# Designing a minibinder for a pyridoxamine 5'-phosphate oxidase domain protein

The target is a pyridoxamine 5'-phosphate oxidase N-terminal domain-containing protein from Gammaproteobacteria.

Target sequence: MSEAVTTPAVSWGALMEAEPQIAAFGHERLDGRLAYLATIASSGWPRIHPVTTIIAEQRCCVFADAESAKVSHLARSPQCSLHSSLPDSSGSSGEFRIRARVEQLSDLKVRERIEAECNFRPSSKSLLYELLIVEAVMTRYRHGDPHHSRWRPV

Starting binder: MKKIVGRMAGLVRGSKRAERAFYSFLMSTDFEQLSEEEIKEKFVAEMKAHGDPAFKNLTVEDVN

In silico complex, binder last:
Amino acid sequence: MSEAVTTPAVSWGALMEAEPQIAAFGHERLDGRLAYLATIASSGWPRIHPVTTIIAEQRCCVFADAESAKVSHLARSPQCSLHSSLPDSSGSSGEFRIRARVEQLSDLKVRERIEAECNFRPSSKSLLYELLIVEAVMTRYRHGDPHHSRWRPV
Amino acid sequence: MKKIVGRMAGLVRGSKRAERAFYSFLMSTDFEQLSEEEIKEKFVAEMKAHGDPAFKNLTVEDVN
Repeated sequence: MSEAVTTPAVSWGALMEAEPQIAAFGHERLDGRLAYLATIASSGWPRIHPVTTIIAEQRCCVFADAESAKVSHLARSPQCSLHSSLPDSSGSSGEFRIRARVEQLSDLKVRERIEAECNFRPSSKSLLYELLIVEAVMTRYRHGDPHHSRWRPV
Repeated sequence: MKKIVGRMAGLVRGSKRAERAFYSFLMSTDFEQLSEEEIKEKFVAEMKAHGDPAFKNLTVEDVN
């Protein structure tokens, strides 16, 4: 069995319940902000796409243009990684990343509630993906040293 | 697992301002040292302190 198929993948809400401070750290760095999404192309090579992340309804989400390469990649292989952008040149304010499996959200009422919280305007033709978390990593700097806090659902 | 966090998240749902206050509350709260009741009391106090009319009458019972 492939690890990707059997690996537990859970909502942002589950992360909030398990590790509230890790969730708060990640929210500060992802919600309504530029992040970098890594997908698996048909070639097997990774691709990196700038995306705007929205955290709403206890879900970590991205919108993707239906005709974009990332949509075709995710349709074939839903595994992805998301990394926060660095808020400064040193990285000393910390980093947040997740390994995730995507799930498309098709419920129009859920989409409307998520869109209402966006500080950007997603296209009506975009697809909405929830990133279900396989692993989250918080990196903080203390006295110049990186400290990693890792969480995986059990 | 802190299931109370899911309940609190439901109470702030739909307001980005309230959600930001809530995440600030999560960041500043030591869930390992405080009892569940202390956590609820802190949440209520902090949400009411933000002045959002939605929380004017918020109580610990609403979190239960």

All structures and outcomes here are computed predictions of the interface, not measurements.

## The binder's first helix and loops

Q: In trial 1, do leucine, methionine and arginine in place of binder Lys2, Val5 and Gly6 weaken or strengthen predicted association?

A: They weaken it. Position 2 loses its backbone hydrogen bond to target Glu17, and position 5 leaves target Met16. Arg6 bonds to target Ala18, but the binder shifts. The starting design remains the current lead.

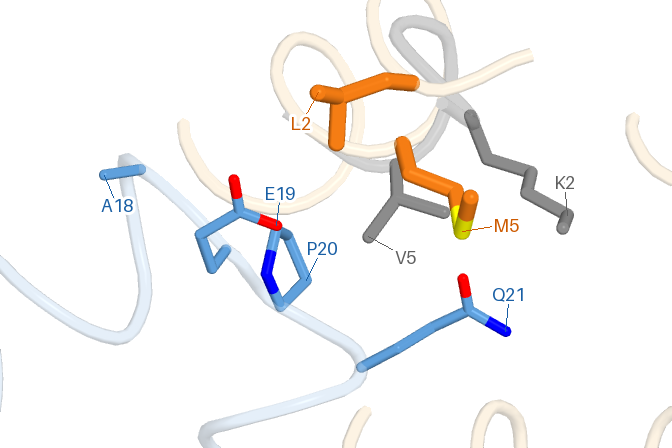
Leu2 and Met5 near target Pro20 and Gln21, with old side chains gray, new ones orange and target residues blue. Throughout, dashed lines are the polar contacts of just the one model drawn; a bond that most other predictions lack is treated as absent in the text.

Q: Where do arginine, valine and leucine in place of Lys2, Thr29 and Phe31 land relative to the current lead?

A: Far below it, with no reliable placement predicted. Lys2 and Phe31 both rest against target Pro20 in the lead, so disturbing both may be costly.

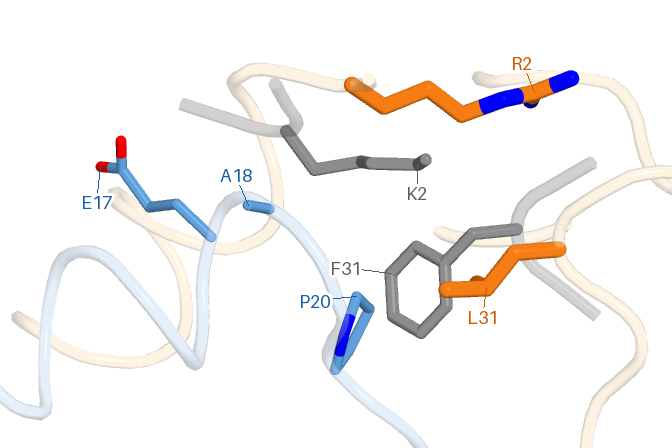
Arg2 and Leu31 with target Glu17 and Pro20.

Q: Are lysine, asparagine and valine in place of Ser15, Lys16 and Thr29 modelled as better, worse or the same?

A: Worse. Asn16 hydrogen-bonds to target Glu57 but lacks lysine's salt bridges to target Asp31 and Glu117. Position 29 loses its bond to target Gln21, and Lys15 finds no lasting partner.

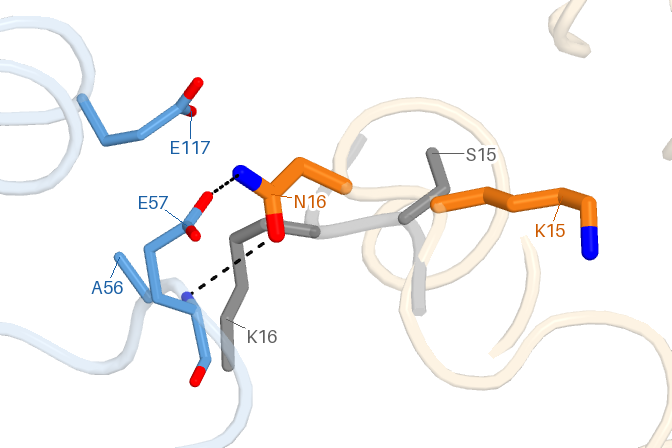
Asn16 and Lys15 near target Glu57 and Glu117.

Q: Does predicted binding get worse or better with glutamate, glutamine and alanine in place of Val5, Ala9 and Lys16?

A: Much worse, most likely. Glu5 trades packing for a hydrogen bond to target Gln21, Gln9 reaches target Met16, and Ala16 cannot form salt bridges. The binder shifts, and its Arg20 takes over target Asp31 and Glu117, apparently without compensating.

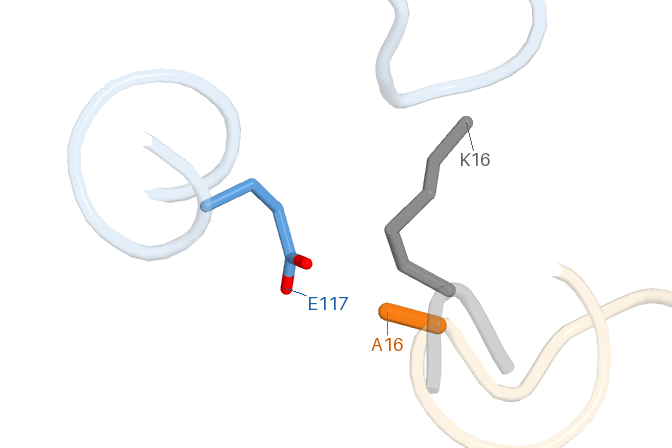
Ala16 beside target Glu117.

## The binder's N-terminus and the start of helix 2

Q: Would alanine in place of Met1 give weaker or stronger predicted binding?

A: Stronger, most likely, and this becomes the current lead. Methionine lies against target Glu17 and Ala18, whereas alanine only grazes them. The contacts do not explain the gain.

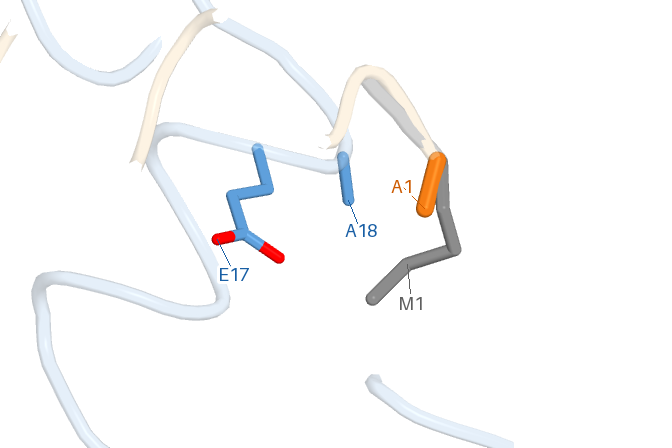
Ala1 beside target Glu17 and Ala18.

Q: How would proline in place of Glu19 change modelled engagement?

A: It greatly weakens engagement. A like-charge pairing with target Glu117 disappears, but the binder sits differently. Proline lacks a backbone NH and may distort helix 2.

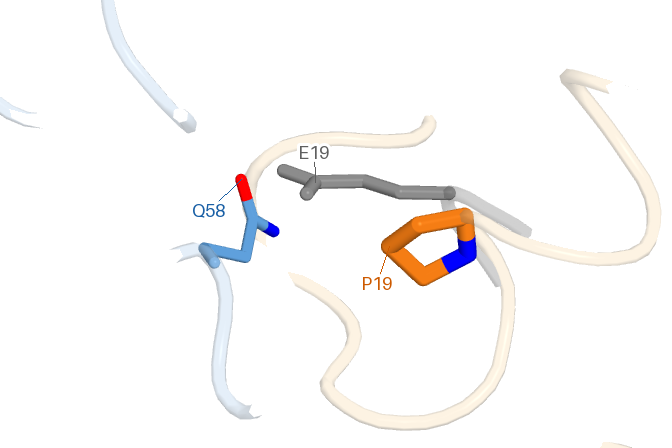
Pro19 near target Gln58.

Q: Does glutamate in place of Lys16 weaken or strengthen predicted association?

A: It weakens it sharply. Two salt bridges give way to a negative charge near target Glu57 and Glu117, and the binder shifts. This acidic patch probably needs a positive partner, consistent with the asparagine and alanine trials.

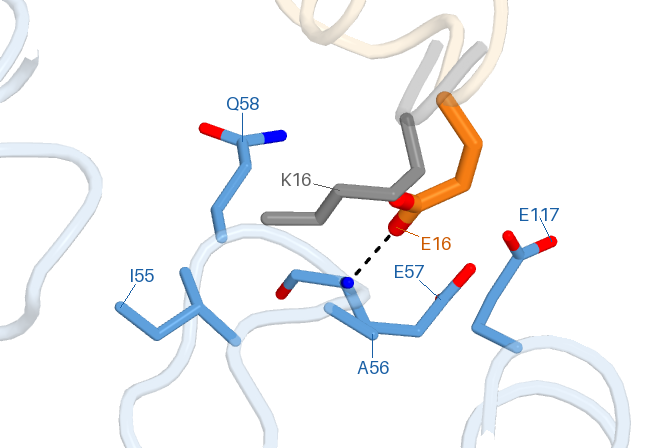
Glu16 near target Ile55, Glu57 and Glu117.

## The end of helix 2 and the following loop

Q: Where do lysine, leucine and serine in place of Leu26, Asp30 and Phe31 land?

A: Far below the current lead, without a dependable predicted arrangement. Two hydrophobic partners of target Pro20 turn polar, a plausible cause, though three simultaneous replacements prevent assigning blame.

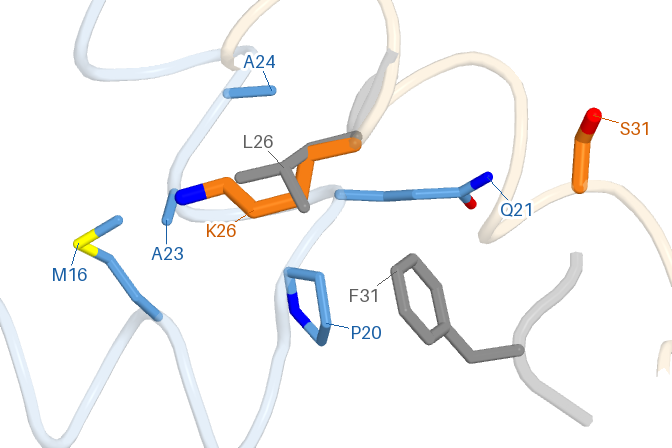
Lys26 and Ser31 near target Pro20 and Ala24.

Q: Is isoleucine in place of Leu26 predicted to be better, worse or the same?

A: Far worse, and the model cannot settle on a placement. Isoleucine is similarly hydrophobic but branches nearer the backbone, suggesting that shape matters beside target Pro20.

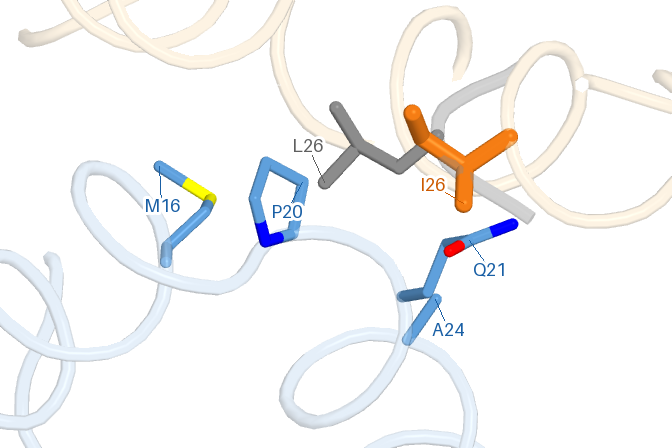
Ile26 with target Pro20 and Ala24.

Q: Does predicted binding get worse or better with glutamate, alanine and tyrosine in place of Lys2, Val5 and Met27?

A: Much worse, most likely, with no trustworthy complex. Glu2 could repel target Glu17, Ala5 offers target Met16 less surface, and Tyr27 might crowd target Phe25. None is tested separately.

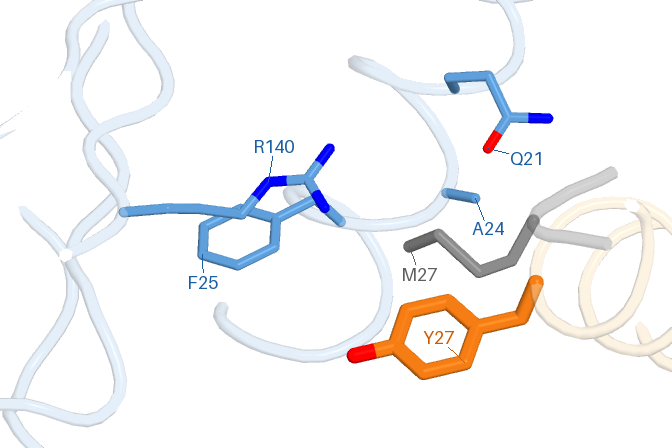
Tyr27 near target Ala24 and Phe25.

Q: Would arginine in place of Met27 give weaker or stronger predicted binding?

A: Probably neither, so methionine stays. Packing against target Ala24 and Phe25 disappears while the backbone bond to target Gln21 survives, suggesting that this packing is dispensable.

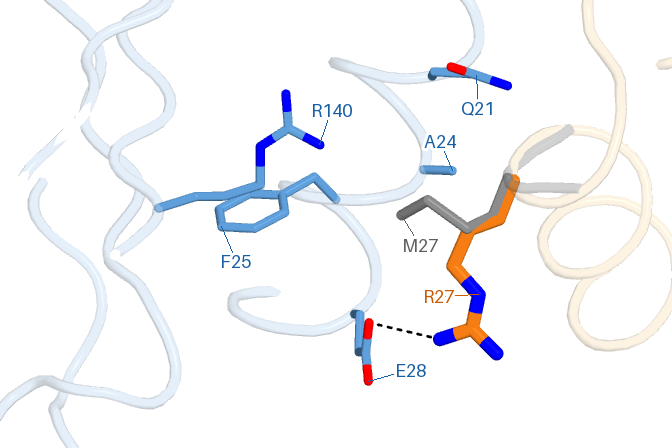
Arg27 near target Gln21, Ala24 and Phe25.

Q: How would methionine in place of Phe31 change modelled engagement?

A: It weakens engagement. Both side chains touch target Pro20, but a flat aromatic ring may cover proline better than a flexible chain does.

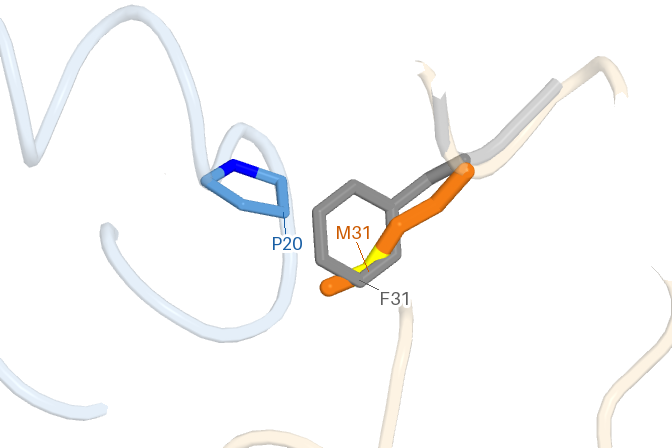
Met31 beside target Pro20.

## Across both binder helices and their loops

Q: Do threonine, phenylalanine and valine in place of Ala1, Lys2 and Tyr23 weaken or strengthen predicted association?

A: They strengthen it, and all three enter the current lead. Thr1 rests on target Glu17, while Phe2 keeps the backbone bond to that residue and covers target Pro20. Val23 gives up tyrosine's contacts with target Trp12, Met16 and Ala23, keeps target Ala24 and His27, and adds target Glu28. Binder Leu26 now meets target Ala24. No single replacement can claim the gain.

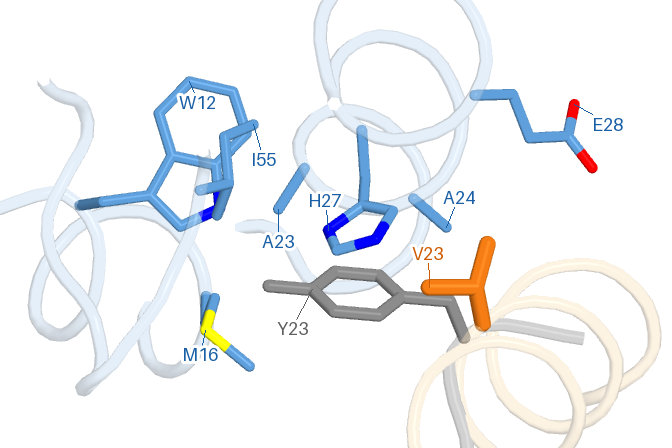
Val23 near target Ala24, His27 and Glu28.

Q: Where do threonine, valine and methionine in place of Val5, Ala9 and Phe22 land?

A: Far below the current lead in the prediction. Positions 5 and 22 both release target Met16. The larger Val9 moves from target Gln58 onto target Met16, Glu17 and Pro20, and the shifted binder loses its contacts at positions 1 and 2.

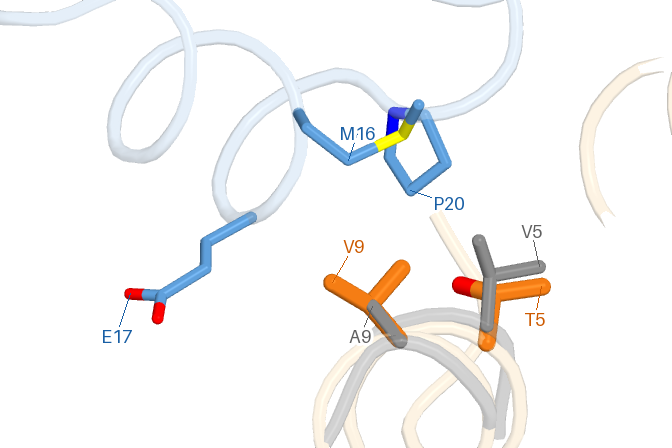
Val9 and Thr5 near target Met16, Glu17 and Pro20.

Q: Is leucine in place of Phe2 modelled as better, worse or the same?

A: Worse. The backbone bond and the contact with target Pro20 persist, but binder Thr1 leaves target Glu17. The ring may seat the N-terminus better.

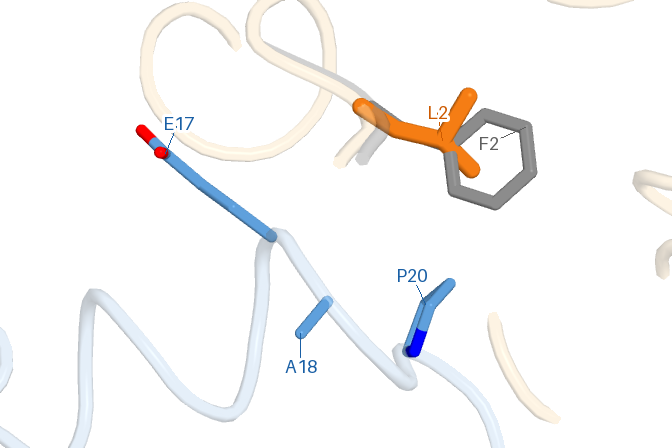
Leu2 with target Glu17 and Pro20.

Q: Does predicted binding get worse or better with glutamate in place of Asp30?

A: Most likely neither, and aspartate stays. Binder Val5 regains contact with target Glu17, but either acid merely brushes target Gln21, suggesting a peripheral position.

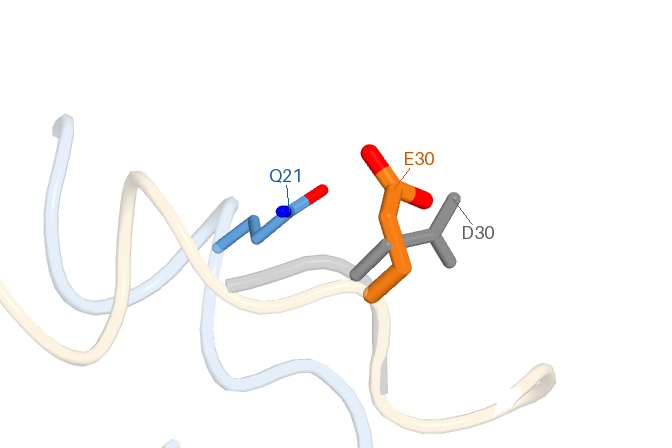
Glu30 near target Gln21.

Q: Would tryptophan in place of Phe22 give weaker or stronger predicted binding?

A: Far weaker, most likely, as no convincing complex emerges. Phenylalanine sits against target Met16, where a larger ring system may not fit.

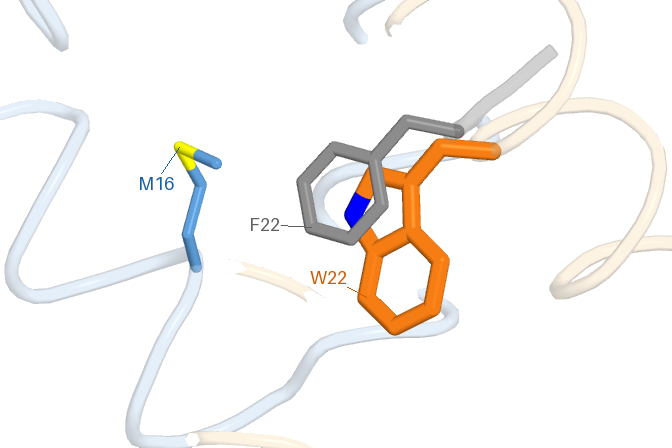
Trp22 beside target Met16.

Q: How would tyrosine, alanine and histidine in place of Lys3, Ser15 and Leu26 change modelled engagement?

A: They greatly weaken it, leaving the placement uncertain. Lys3 and Ser15 scarcely engage the target, so suspicion falls on losing leucine against target Ala24, though this is not isolated.

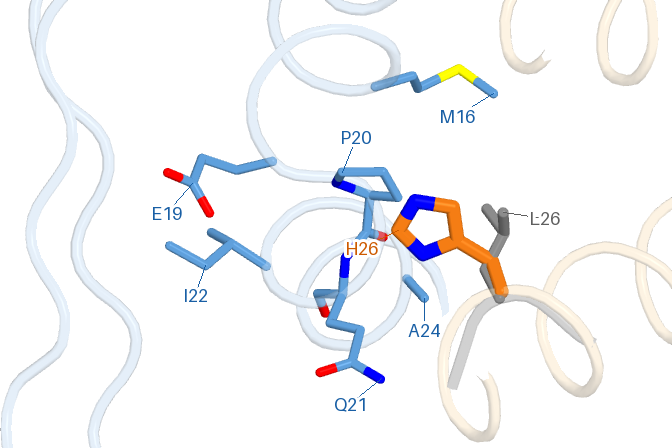
His26 near target Pro20 and Ala24.

Q: Does arginine in place of Phe2 weaken or strengthen predicted association?

A: It weakens it. The backbone bond to target Glu17 holds, but contact with target Pro20 goes, and no salt bridge appears to compensate.

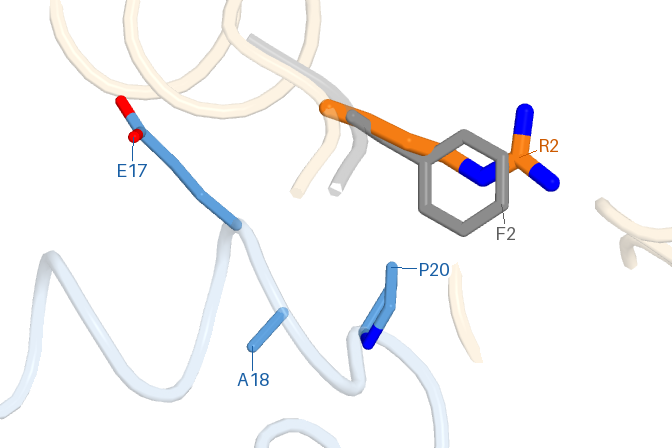
Arg2 near target Glu17 and Pro20.

## What this target wants

The best design comes from trial 13, with threonine, phenylalanine and valine in place of the original Met1, Lys2 and Tyr23. It is predicted to bind better than the start, with a confidently modelled interface.

Final binder: TFKIVGRMAGLVRGSKRAERAFVSFLMSTDFEQLSEEEIKEKFVAEMKAHGDPAFKNLTVEDVN

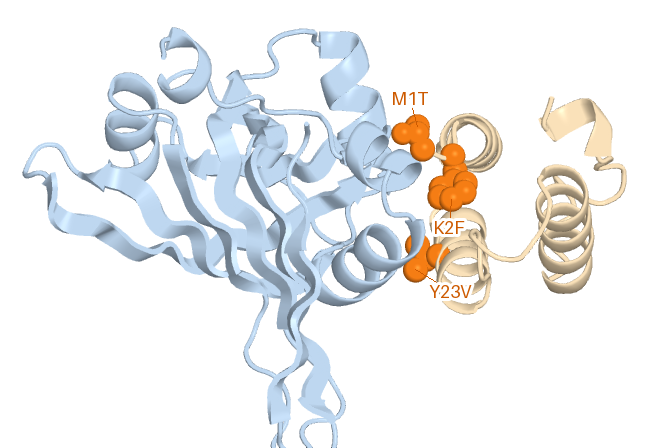
The final complex, with the target pale blue, the binder pale orange and side chains that differ from the start as orange spheres.

The predictions favor closely fitted hydrophobic side chains along the target helix from Met16 to Glu28. On the binder, that means phenylalanines at 2 and 31 against target Pro20, Val5 and Phe22 against target Met16, and Leu26 against target Ala24. Thr1 and Val23 are supported only as part of a group.

They also favor a positive charge at binder position 16, between target Asp31 and Glu117. Binder Arg13 pairs with target Glu57, though it is never varied. Backbone hydrogen bonds tie binder position 2 to target Glu17, and positions 27 and 29 to target Gln21.

Binder position 27 tolerates arginine, and position 30 glutamate. The predictions argue against an acid at 16, proline at 19, tryptophan at 22, giving up the rings at 2 or 31, and even a conservative replacement of Leu26.